# Swapping antibody residues against a YaaL family protein

The surface this antibody Fv covers is a mostly helical patch of a YaaL family protein from Bacillota, where aromatic side chains sit among polar ones.

Target sequence: MGHKAVLFKKRRAPDSELDDLLQSLSCTQREIDQAYNRFNFTSDPDLIESCVYEISALQCRYNYLLRRVKEHRGAALRPLPPREV

Starting binder: VH: EVQLQESGPSLVKPSQTLSLTCSVTGDSITKRAYSWIRKFPGNKLEYMGYIYFDGNIKYHPSLKSRISITRDTSKNQHYLQLSSVTTEDTATYYCANDAFDYWGEGTLVTVSA VL: DIVLTQSPATLSVTPGDSVSLSCRASQSISKSLHWYQQKSHESPRLLIKYVSESLSGIPSRFSGSGSGTDFTLSINSVETEDFGMYFCQQSLLSPLTFGGGTKLEIK

Co-folded model of the target and the binder:
């Protein structure tokens, strides 16, 4: 039960972990954009339904990542407005 | 058969708001996404924005501060407003469905003092 | 923004010729590329979806190929009604973008 491990994790985690979270947020935003575009250009009913579920799942992941970023910065993060999906 | 038709004024003065309506017949606007696209003199096409099936909206970043796209499902219409227009906003404005496989006829809007 | 560069800007041909129009993307867009035709005083018309998907009502002389960054629209034996503008368009990332167009004109 390393006193050393707790100290290193606490000291190193904030900057590196925040950078990883921000990159994950950016990637998730890109995936959401791509899923909407696939929905818009796909005519197969089953693939359309698949895109709807995919968009919903990605939005949940995005909200999780936003909350994690908020916790790291100590800043309040607003929920996404409809215009930023 | 799906048909789209743009309507609104053809002449707008600088600094005013351009307002256009897209009327859709032959399908419900809640089943597809719809977009506004404009063609500038010189044949350049620009995507302006999309209203998605779930009502969420995506705007072109360069227009974000002055564009609004909305819809009225009871009238089967969607709308474009572009505020603070300049002569650089002179273009033919089209509405189109989600795959751009149905387009309206287009309406020329001239911005001139 | 993903930039699409079409070449040539103008292509002058005689009916019966076979031609290829190029579209090049500034980054990979996989197969998320579509082709449109626009004749004088008409709205654009979708010819091909997702590089090569055939559409009802579009003559079989139109075909597409490519992936990633390099895409081609081919017209086998050009007919007189084919003259006009041709645009490529990407749907991978917003903002959705169009190429600058290729004008197909009679020689």
């Amino acid at each position: 039960m390393g006193h050393k491990a707790v100290l290193f994790k606490k000291r190193r985690a904030p900057d590196s972990e925040l950078d990883d979270l921000l990159q994950s947020l950016s990637c998730t935003q890109r995936e959401i954009d791509q899923a909407y575009n696939r929905f818009n250009f796909t005519s197969d009913p089953d693939l359309i339904e698949s895109c709807v579920y995919e968009i919903s799942a990605l939005q949940c992941r995005y909200n999780y990542l936003l909350r994690r970023v908020k916790e790291h910065r100590g800043a309040a993060l607003r929920p996404l407005p409809p215009r930023e999906v | 058969e799906v048909q789209l038709q743009e309507s609104g004024p053809s002449l707008v003065k600088p600094s005013q708001t351009l307002s256009l309506t897209c009327s859709v017949t032959g399908d419900s606007i809640t089943k597809r996404a719809y977009s506004w696209i404009r063609k500038f003199p010189g044949n350049k096409l620009e995507y302006m924005g999309y209203i998605y099936f779930d009502g969420n909206i995506k705007y072109h970043p360069s227009l974000k501060s002055r564009i609004s796209i909305t819809r009225d499902t009871s009238k089967n219409q969607h709308y474009l407003q572009l505020s603070s227009v300049t002569t650089e906003d002179t273009a033919t404005y089209y509405c189109a469905n989600d795959a751009f496989d149905y387009w309206g006829e287009g309406t020329l809007v001239t911005v001139s003092a | 923004d993903i930039v699409l560069t079409q070449s040539p800007a103008t292509l002058s041909v005689t009916p019966g010729d076979s031609v290829s129009l190029s579209c090049r993307a500034s980054q990979s867009i996989s197969k998320s590329l579509h082709w449109y035709q626009q004749k004088s005083h008409e709205s654009p018309r979708l010819l091909i979806k997702y590089v090569s998907e055939s559409l009802s009502g579009i003559p079989s002389r139109f075909s597409g190929s490519g992936s990633g960054t390099d895409f081609t629209l081919s017209i086998n034996s050009v007919e007189t009604e084919d003259f006009g503008m041709y645009f490529c368009q990407q749907s991978l990332l917003s903002p959705l973008t169009f190429g600058g167009g290729t004008k197909l004109e009679i020689k």

H: and L: mark the binder's heavy and light chains, each numbered sequentially; residues without a prefix belong to the target. At the outset, CDR-H2 faces Y36, F39 and N40, CDR-L3 runs past D33, Q34 and N37, and both chains meet F41.

All structures and binding effects here are computed estimates that experiments would have to confirm. Each variant is compared with the parent sequence, the best design so far, and its swaps are kept only if it comes out ahead.

## H:I57V, H:D98V and L:S91G

H:I57 grazes the target's tail, H:D98 in CDR-H3 rests against N40, and L:S91 touches F41 while its backbone bonds to N37. Is this variant predicted to strengthen or weaken binding?

Prediction: Strengthen it. This becomes the parent sequence.

H:V98 now meets F41, and a nonpolar side chain plausibly suits that ring better than a charged one. H:Y52 gains a hydrogen bond to N40, and H:F53 reaches I55. H:V57 and L:G91 make little contact, but the three swaps cannot be credited separately.

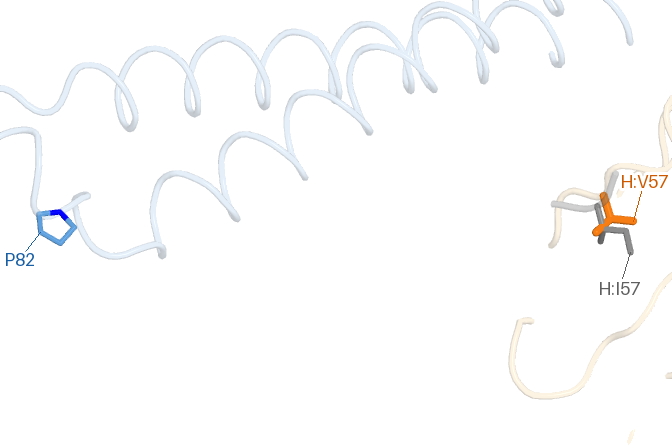
H:I57V near P82, with the old side chain gray, the new one orange and target residues blue. The close-ups each come from a single predicted structure, whose polar contacts are dashed; the text follows the consensus of the predictions, so the two can differ.

## H:Y52F, H:F100R and L:L92Y

H:Y52 lies against Y36, F39 and N40, hydrogen-bonding to the last. H:F100 covers S43 and I48, and the L:L92 backbone bonds to N37. Is this set an upgrade?

Prediction: No, a large downgrade.

Without the hydroxyl, H:F52 keeps only Y36. H:R100 leaves I48, and L:Y92 trades N37 for Q34. The lost hydrogen bonds and nonpolar contact probably both matter.

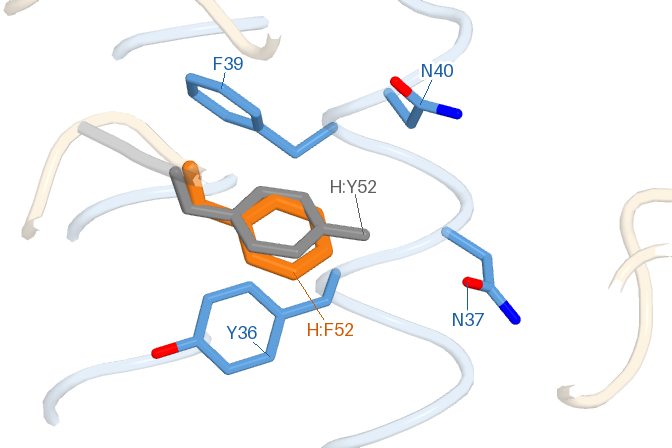
H:Y52F beside Y36, N37, F39 and N40.

## H:D54Q, L:G91S and L:L96I

H:D54 hydrogen-bonds to Y36, L:G91 skims N37 and F41, and L:L96 leans on F41. Would these swaps tighten or loosen the grip?

Prediction: Loosen it greatly.

L:S91 recovers its backbone bond to N37, and L:I96 touches N37 and F41. However, H:Q54 loses Y36, suggesting that the shorter aspartate is better placed to accept that hydroxyl's hydrogen bond.

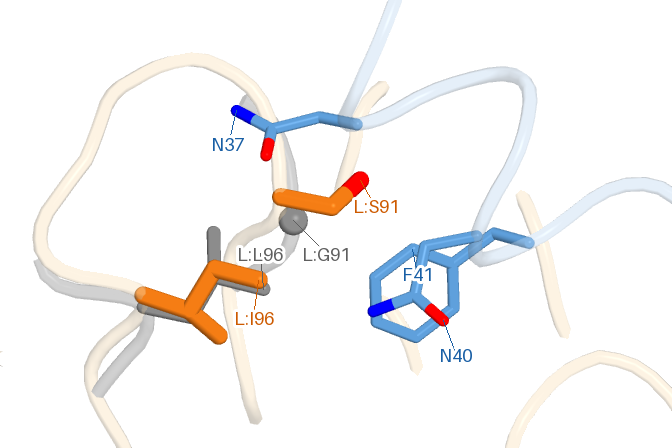
L:L96I and L:G91S with N37, N40 and F41.

## H:V98T, H:F100L and L:K49S

H:V98 touches F41, and H:F100 touches S43 and I48. The framework residue L:K49 hydrogen-bonds to S43 and the F41 backbone. Does predicted binding strengthen or weaken?

Prediction: It weakens sharply.

H:T98 adds a bond to the N40 backbone, but H:L100 loses I48 and L:S49 loses contact altogether. Both replacements may simply lack the reach.

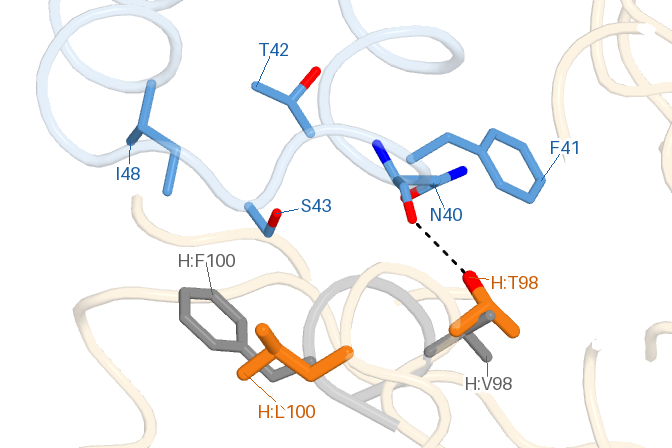
H:V98T and H:F100L near N40, F41, S43 and I48.

## H:D54S, L:Y50N and L:L93Y

H:D54 bonds to Y36, L:Y50 in CDR-L2 borders F41, and L:L93 rests on Q34. Is this variant an upgrade?

Prediction: No, a steep downgrade.

All three new residues merely brush the target. Serine, like glutamine, fails to keep the Y36 bond, which again points to a role for H:D54.

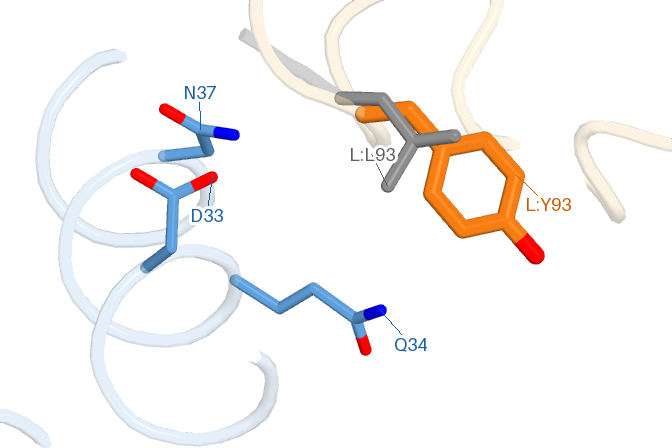
L:L93Y alongside D33, Q34 and N37.

## H:K58Y, H:F100L and L:G91S

H:K58 in CDR-H2 forms a salt bridge with D33 and hydrogen-bonds to its backbone and to N37. H:F100 meets S43 and I48, while L:G91 skims N37 and F41. Would the grip tighten or loosen?

Prediction: Loosen, so the parent sequence stays.

H:Y58 and H:L100 both lose contact, and H:Y52 lets go of N40, although L:S91 bonds to N37 again. Tyrosine cannot supply lysine's positive charge, a likely part of the cost.

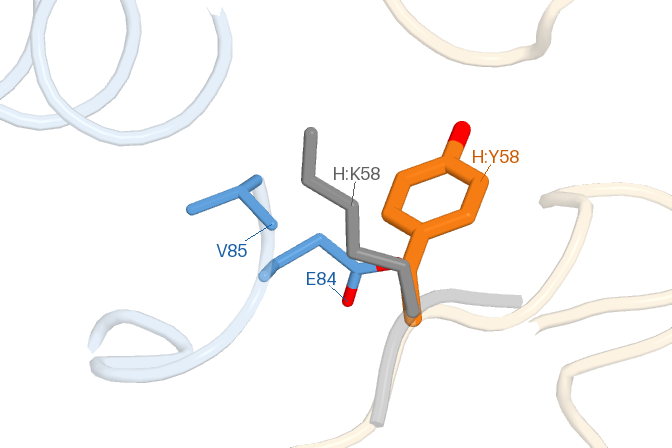
H:K58Y near E84 and V85, with the old binder overlaid on the new pose.

## L:Y50I, L:G91E and L:L96I

L:Y50 and L:L96 both flank F41, and L:G91 lightly touches it and N37. Is binding predicted to strengthen or weaken?

Prediction: Weaken, by a wide margin.

Neither isoleucine holds F41. L:E91 touches that ring and bonds to N37 through its backbone, but a carboxylate beside phenylalanine is probably a poor match.

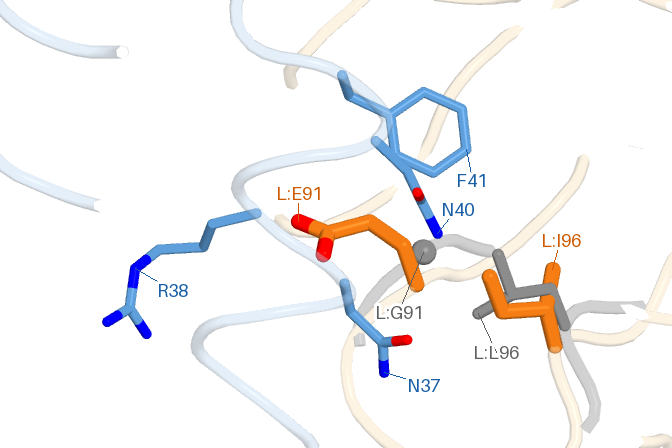
L:L96I and L:G91E around N37, N40 and F41.

## H:K31L, H:Y52F and H:A99S

H:K31 in CDR-H1 grazes F39, and H:Y52 spans Y36, F39 and N40. H:A99 touches F41 and T42 and makes a backbone-to-backbone bond with N40. Is this an upgrade?

Prediction: No, a major downgrade.

H:L31 stays peripheral and H:S99 keeps the backbone bond. H:F52 again retains only Y36, and H:K58 loses hydrogen bonds, so disruption of CDR-H2 is the likeliest cause.

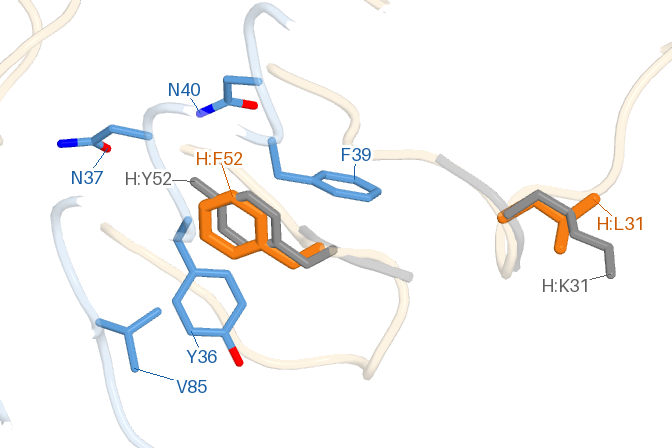
H:Y52F and H:K31L with Y36, F39 and N40.

## H:Y50L, H:F53N and H:F100W

H:Y50 rests on N40, H:F53 nestles among F39, V52 and I55, and H:F100 covers S43 and I48. Would these swaps tighten or loosen the grip?

Prediction: Loosen it considerably.

H:L50 keeps N40, but H:N53 reaches only F39; a small amide seems ill suited to this hydrophobic patch. H:W100 misses I48 despite its bulk, suggesting that shape matters there.

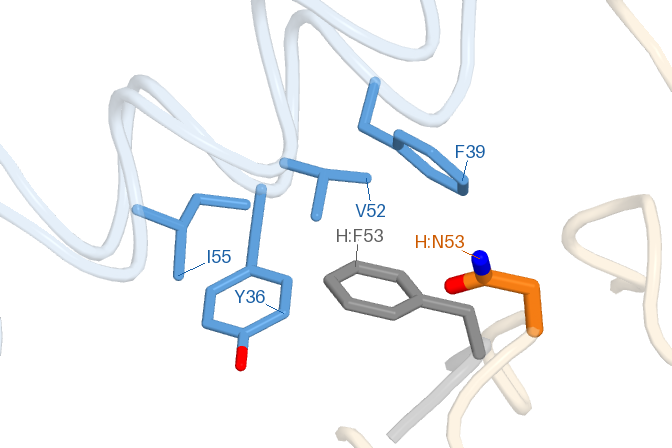
H:F53N facing Y36, F39, V52 and I55.

## H:R32G, H:Y52F and H:A99S

H:R32 brushes F39 and I48. H:Y52 meets Y36, F39 and N40, and H:A99 meets N40, F41 and T42. Does predicted binding strengthen or weaken?

Prediction: It weakens greatly.

H:S99 preserves alanine's contacts, and H:G32 gives up little. The clearest loss is again H:F52 leaving F39 and N40, though glycine might also make CDR-H1 floppier.

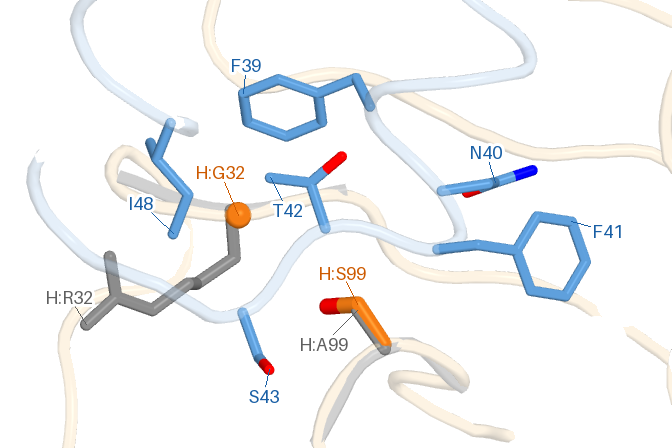
H:A99S and H:R32G near F39, N40, F41, T42 and I48.

## H:Y52D, L:L93I and L:L96F

H:Y52 bridges Y36, F39 and N40, while in CDR-L3, L:L93 touches Q34 and L:L96 touches F41. Is this combination an upgrade?

Prediction: No, a severe downgrade.

The complex cannot be modelled reliably, so its contacts are unknown. Replacing a ring with a short acid between target aromatics is one plausible cause.

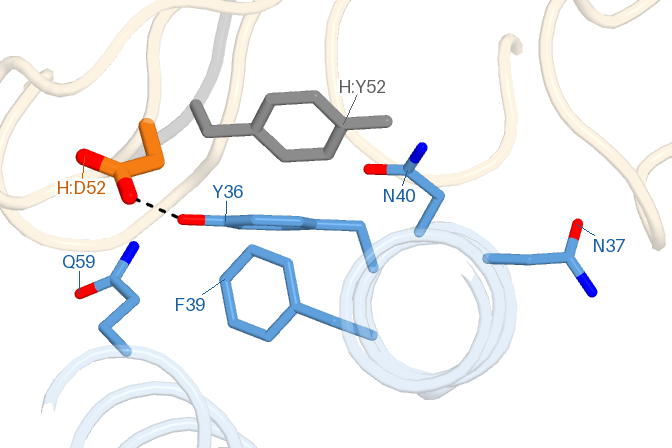
H:Y52D with Y36, N37, F39 and N40.

## H:F100A, L:Y50R and L:L92A

H:F100 lies over S43 and I48, L:Y50 adjoins F41, and L:L92 bonds to N37 through its backbone. Would the grip tighten or loosen?

Prediction: Loosen a great deal.

No dependable binding arrangement emerges. Removing two large hydrophobic side chains while adding a charge near F41 could be responsible, but there are no contacts to check.

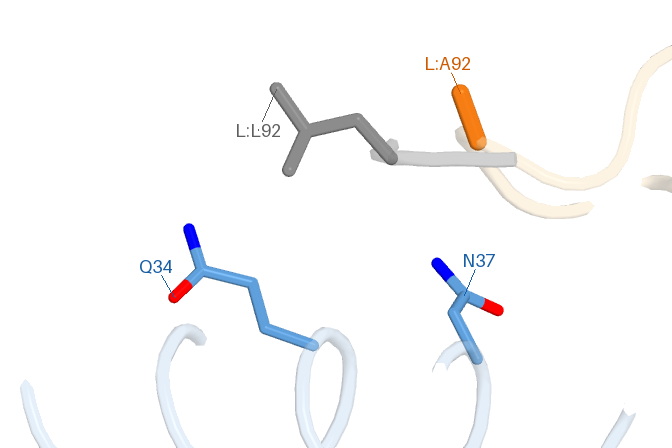
L:L92A beside Q34 and N37.

## H:Y52F, H:V98L and H:A99S

H:Y52 contacts Y36, F39 and N40. H:V98 and H:A99 both touch F41, with H:A99 also meeting N40 and T42. Is binding predicted to strengthen or weaken?

Prediction: Weaken substantially.

H:L98 keeps F41, and H:S99 bonds to the backbone of F39, N40 and T42. Those gains apparently cannot offset H:F52 losing F39 and N40, or the lost bonds from H:K58 to N37 and L:K49 to S43.

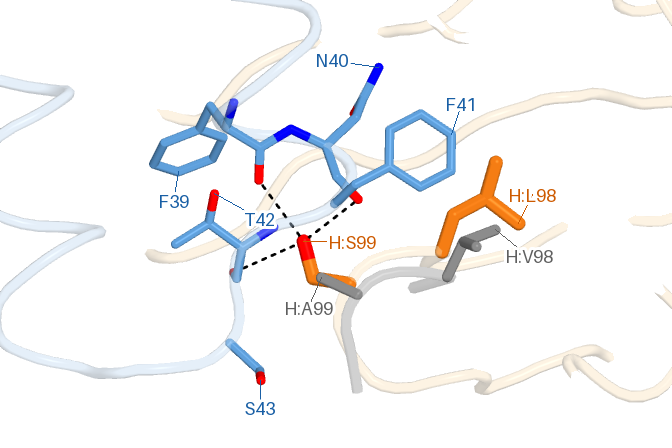
H:A99S and H:V98L along F39, N40, F41 and T42.

## H:Y52N, L:Y50L and L:L96E

H:Y52 sits against Y36, F39 and N40, while L:Y50 and L:L96 border F41. Is this variant an upgrade?

Prediction: No, a big downgrade.

The model finds no trustworthy placement. Asparagine can hydrogen-bond but lacks tyrosine's ring and reach, and glutamate brings charge toward F41; either might be the problem.

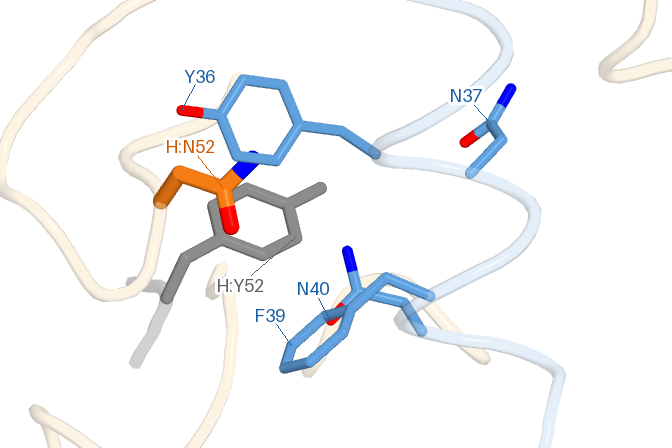
H:Y52N near Y36, N37, F39 and N40.

## H:F100G, L:K31S and L:L93D

H:F100 touches S43 and I48, L:K31 in CDR-L1 has no lasting contact, and L:L93 rests on Q34. Would these swaps tighten or loosen the grip?

Prediction: Loosen it markedly.

L:D93 gains a salt bridge to R30 and a bond to Q34, but sits near the like charge of D33. H:G100 and L:S31 stay clear of the target. Charge repulsion and the missing ring may outweigh the gains.

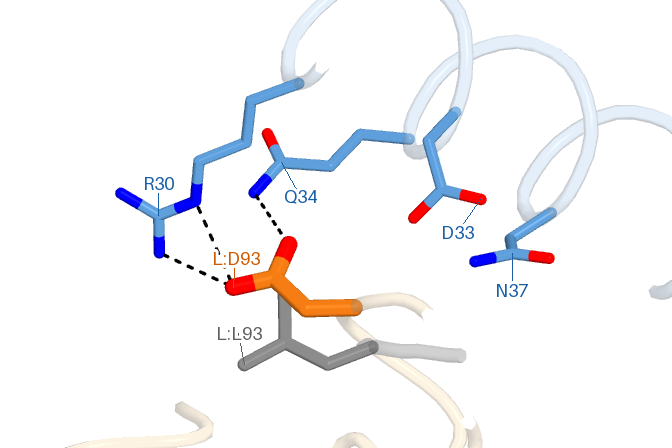
L:L93D among R30, D33, Q34 and N37.

## H:K31Y, L:L92I and L:S94G

H:K31 skims F39, the L:L92 backbone bonds to N37, and L:S94 hydrogen-bonds to D33. Does predicted binding strengthen or weaken?

Prediction: It weakens sharply.

H:Y31 and L:I92 behave much like their predecessors. L:G94 has no hydroxyl for D33, and H:K58 loses its hydrogen bonds to the D33 backbone and N37, hinting that these polar contacts support one another.

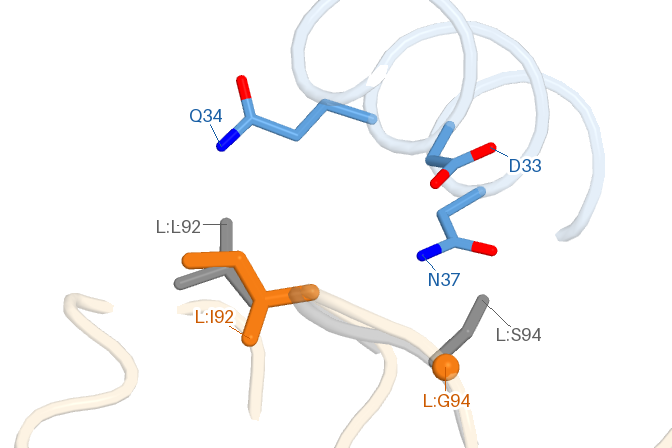
L:L92I and L:S94G next to D33, Q34 and N37.

## H:Y50F, H:V57I and L:Y50M

H:Y50 rests on N40, H:V57 has no lasting contact, and L:Y50 borders F41. Is this set an upgrade?

Prediction: Yes, an upgrade, and the new parent sequence.

H:F50 keeps N40 without a hydroxyl. The restored H:I57 makes backbone-to-backbone bonds with R83 and V85, perhaps anchoring the target's tail, although it only grazed the tail at the start. L:M50 leaves F41, so that contact appears dispensable. No swap can be singled out.

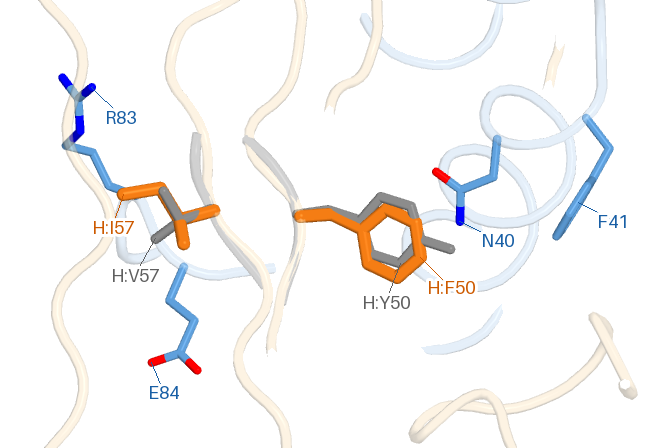
H:V57I and H:Y50F with N40, F41, R83 and E84.

## H:F50Y, H:V98D and H:F100Y

H:F50 touches N40, H:V98 touches F41, and H:F100 covers S43 and I48. Would the grip tighten or loosen?

Prediction: Loosen greatly.

H:Y50 only brushes N40, H:D98 turns from F41 to N40, and H:Y100 moves to F41. H:Y52 loses F39 and its N40 bond. Much of this resembles the starting interface, suggesting that valine at H:98 helps set the favored arrangement.

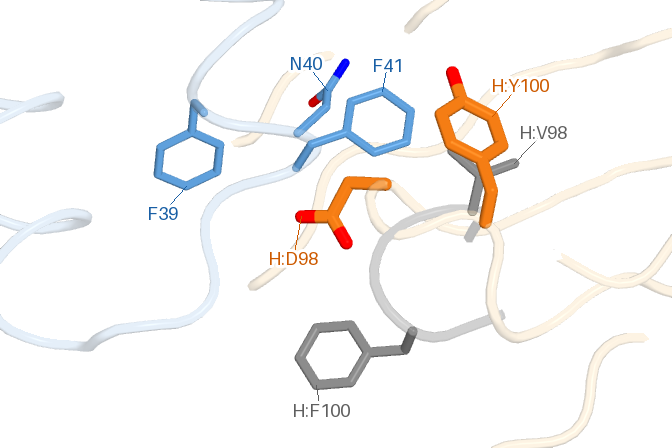
H:F100Y and H:V98D near F39, N40 and F41, with the old binder overlaid on the new pose.

## The resulting design

The best design overall carries H:Y50F, H:D98V, L:Y50M and L:S91G, with H:57 back at isoleucine. It is predicted to bind far better than the starting binder, and its interface is modelled with confidence.

Final binder: VH: EVQLQESGPSLVKPSQTLSLTCSVTGDSITKRAYSWIRKFPGNKLEYMGFIYFDGNIKYHPSLKSRISITRDTSKNQHYLQLSSVTTEDTATYYCANVAFDYWGEGTLVTVSA VL: DIVLTQSPATLSVTPGDSVSLSCRASQSISKSLHWYQQKSHESPRLLIKMVSESLSGIPSRFSGSGSGTDFTLSINSVETEDFGMYFCQQGLLSPLTFGGGTKLEIK

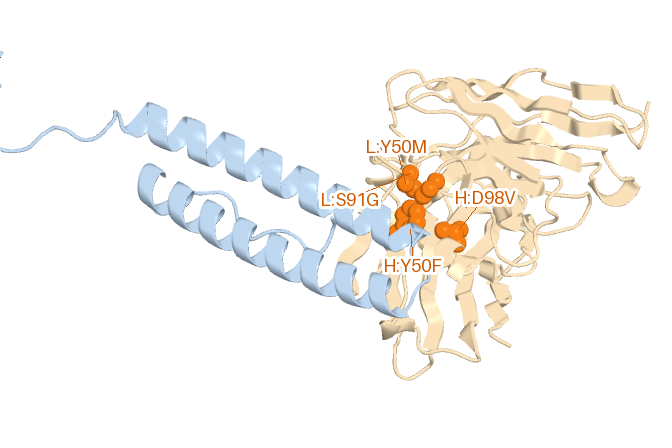
The whole final complex, with the target pale blue, the binder pale orange and side chains that differ from the start as orange spheres.

## What this target wants

Because every variant combines swaps, these preferences are inferences. The predictions favor mostly nonpolar surroundings for F41, supplied by H:V98, H:A99 and L:L96, with L:H34 and L:Q89 alongside and a small glycine at L:91. They favor tyrosine at H:52, offering both a ring and a hydrogen bond to N40. Phenylalanine suits H:50 against N40, H:53 against F39, V52 and I55, and H:100 against I48.

Around this core, they favor well-placed polar partners: H:D54 and H:N56 for Y36, H:K58 and L:S94 for D33, and L:K49 for S43 and the F41 backbone. The target's tail pairs with the H:I57 backbone, and its E84 forms a salt bridge with H:K64.

The predictions argue against acids beside F41 or D33, against replacing H:Y52 or H:F100 even with close relatives, and against trading established contacts for an extra hydrogen bond.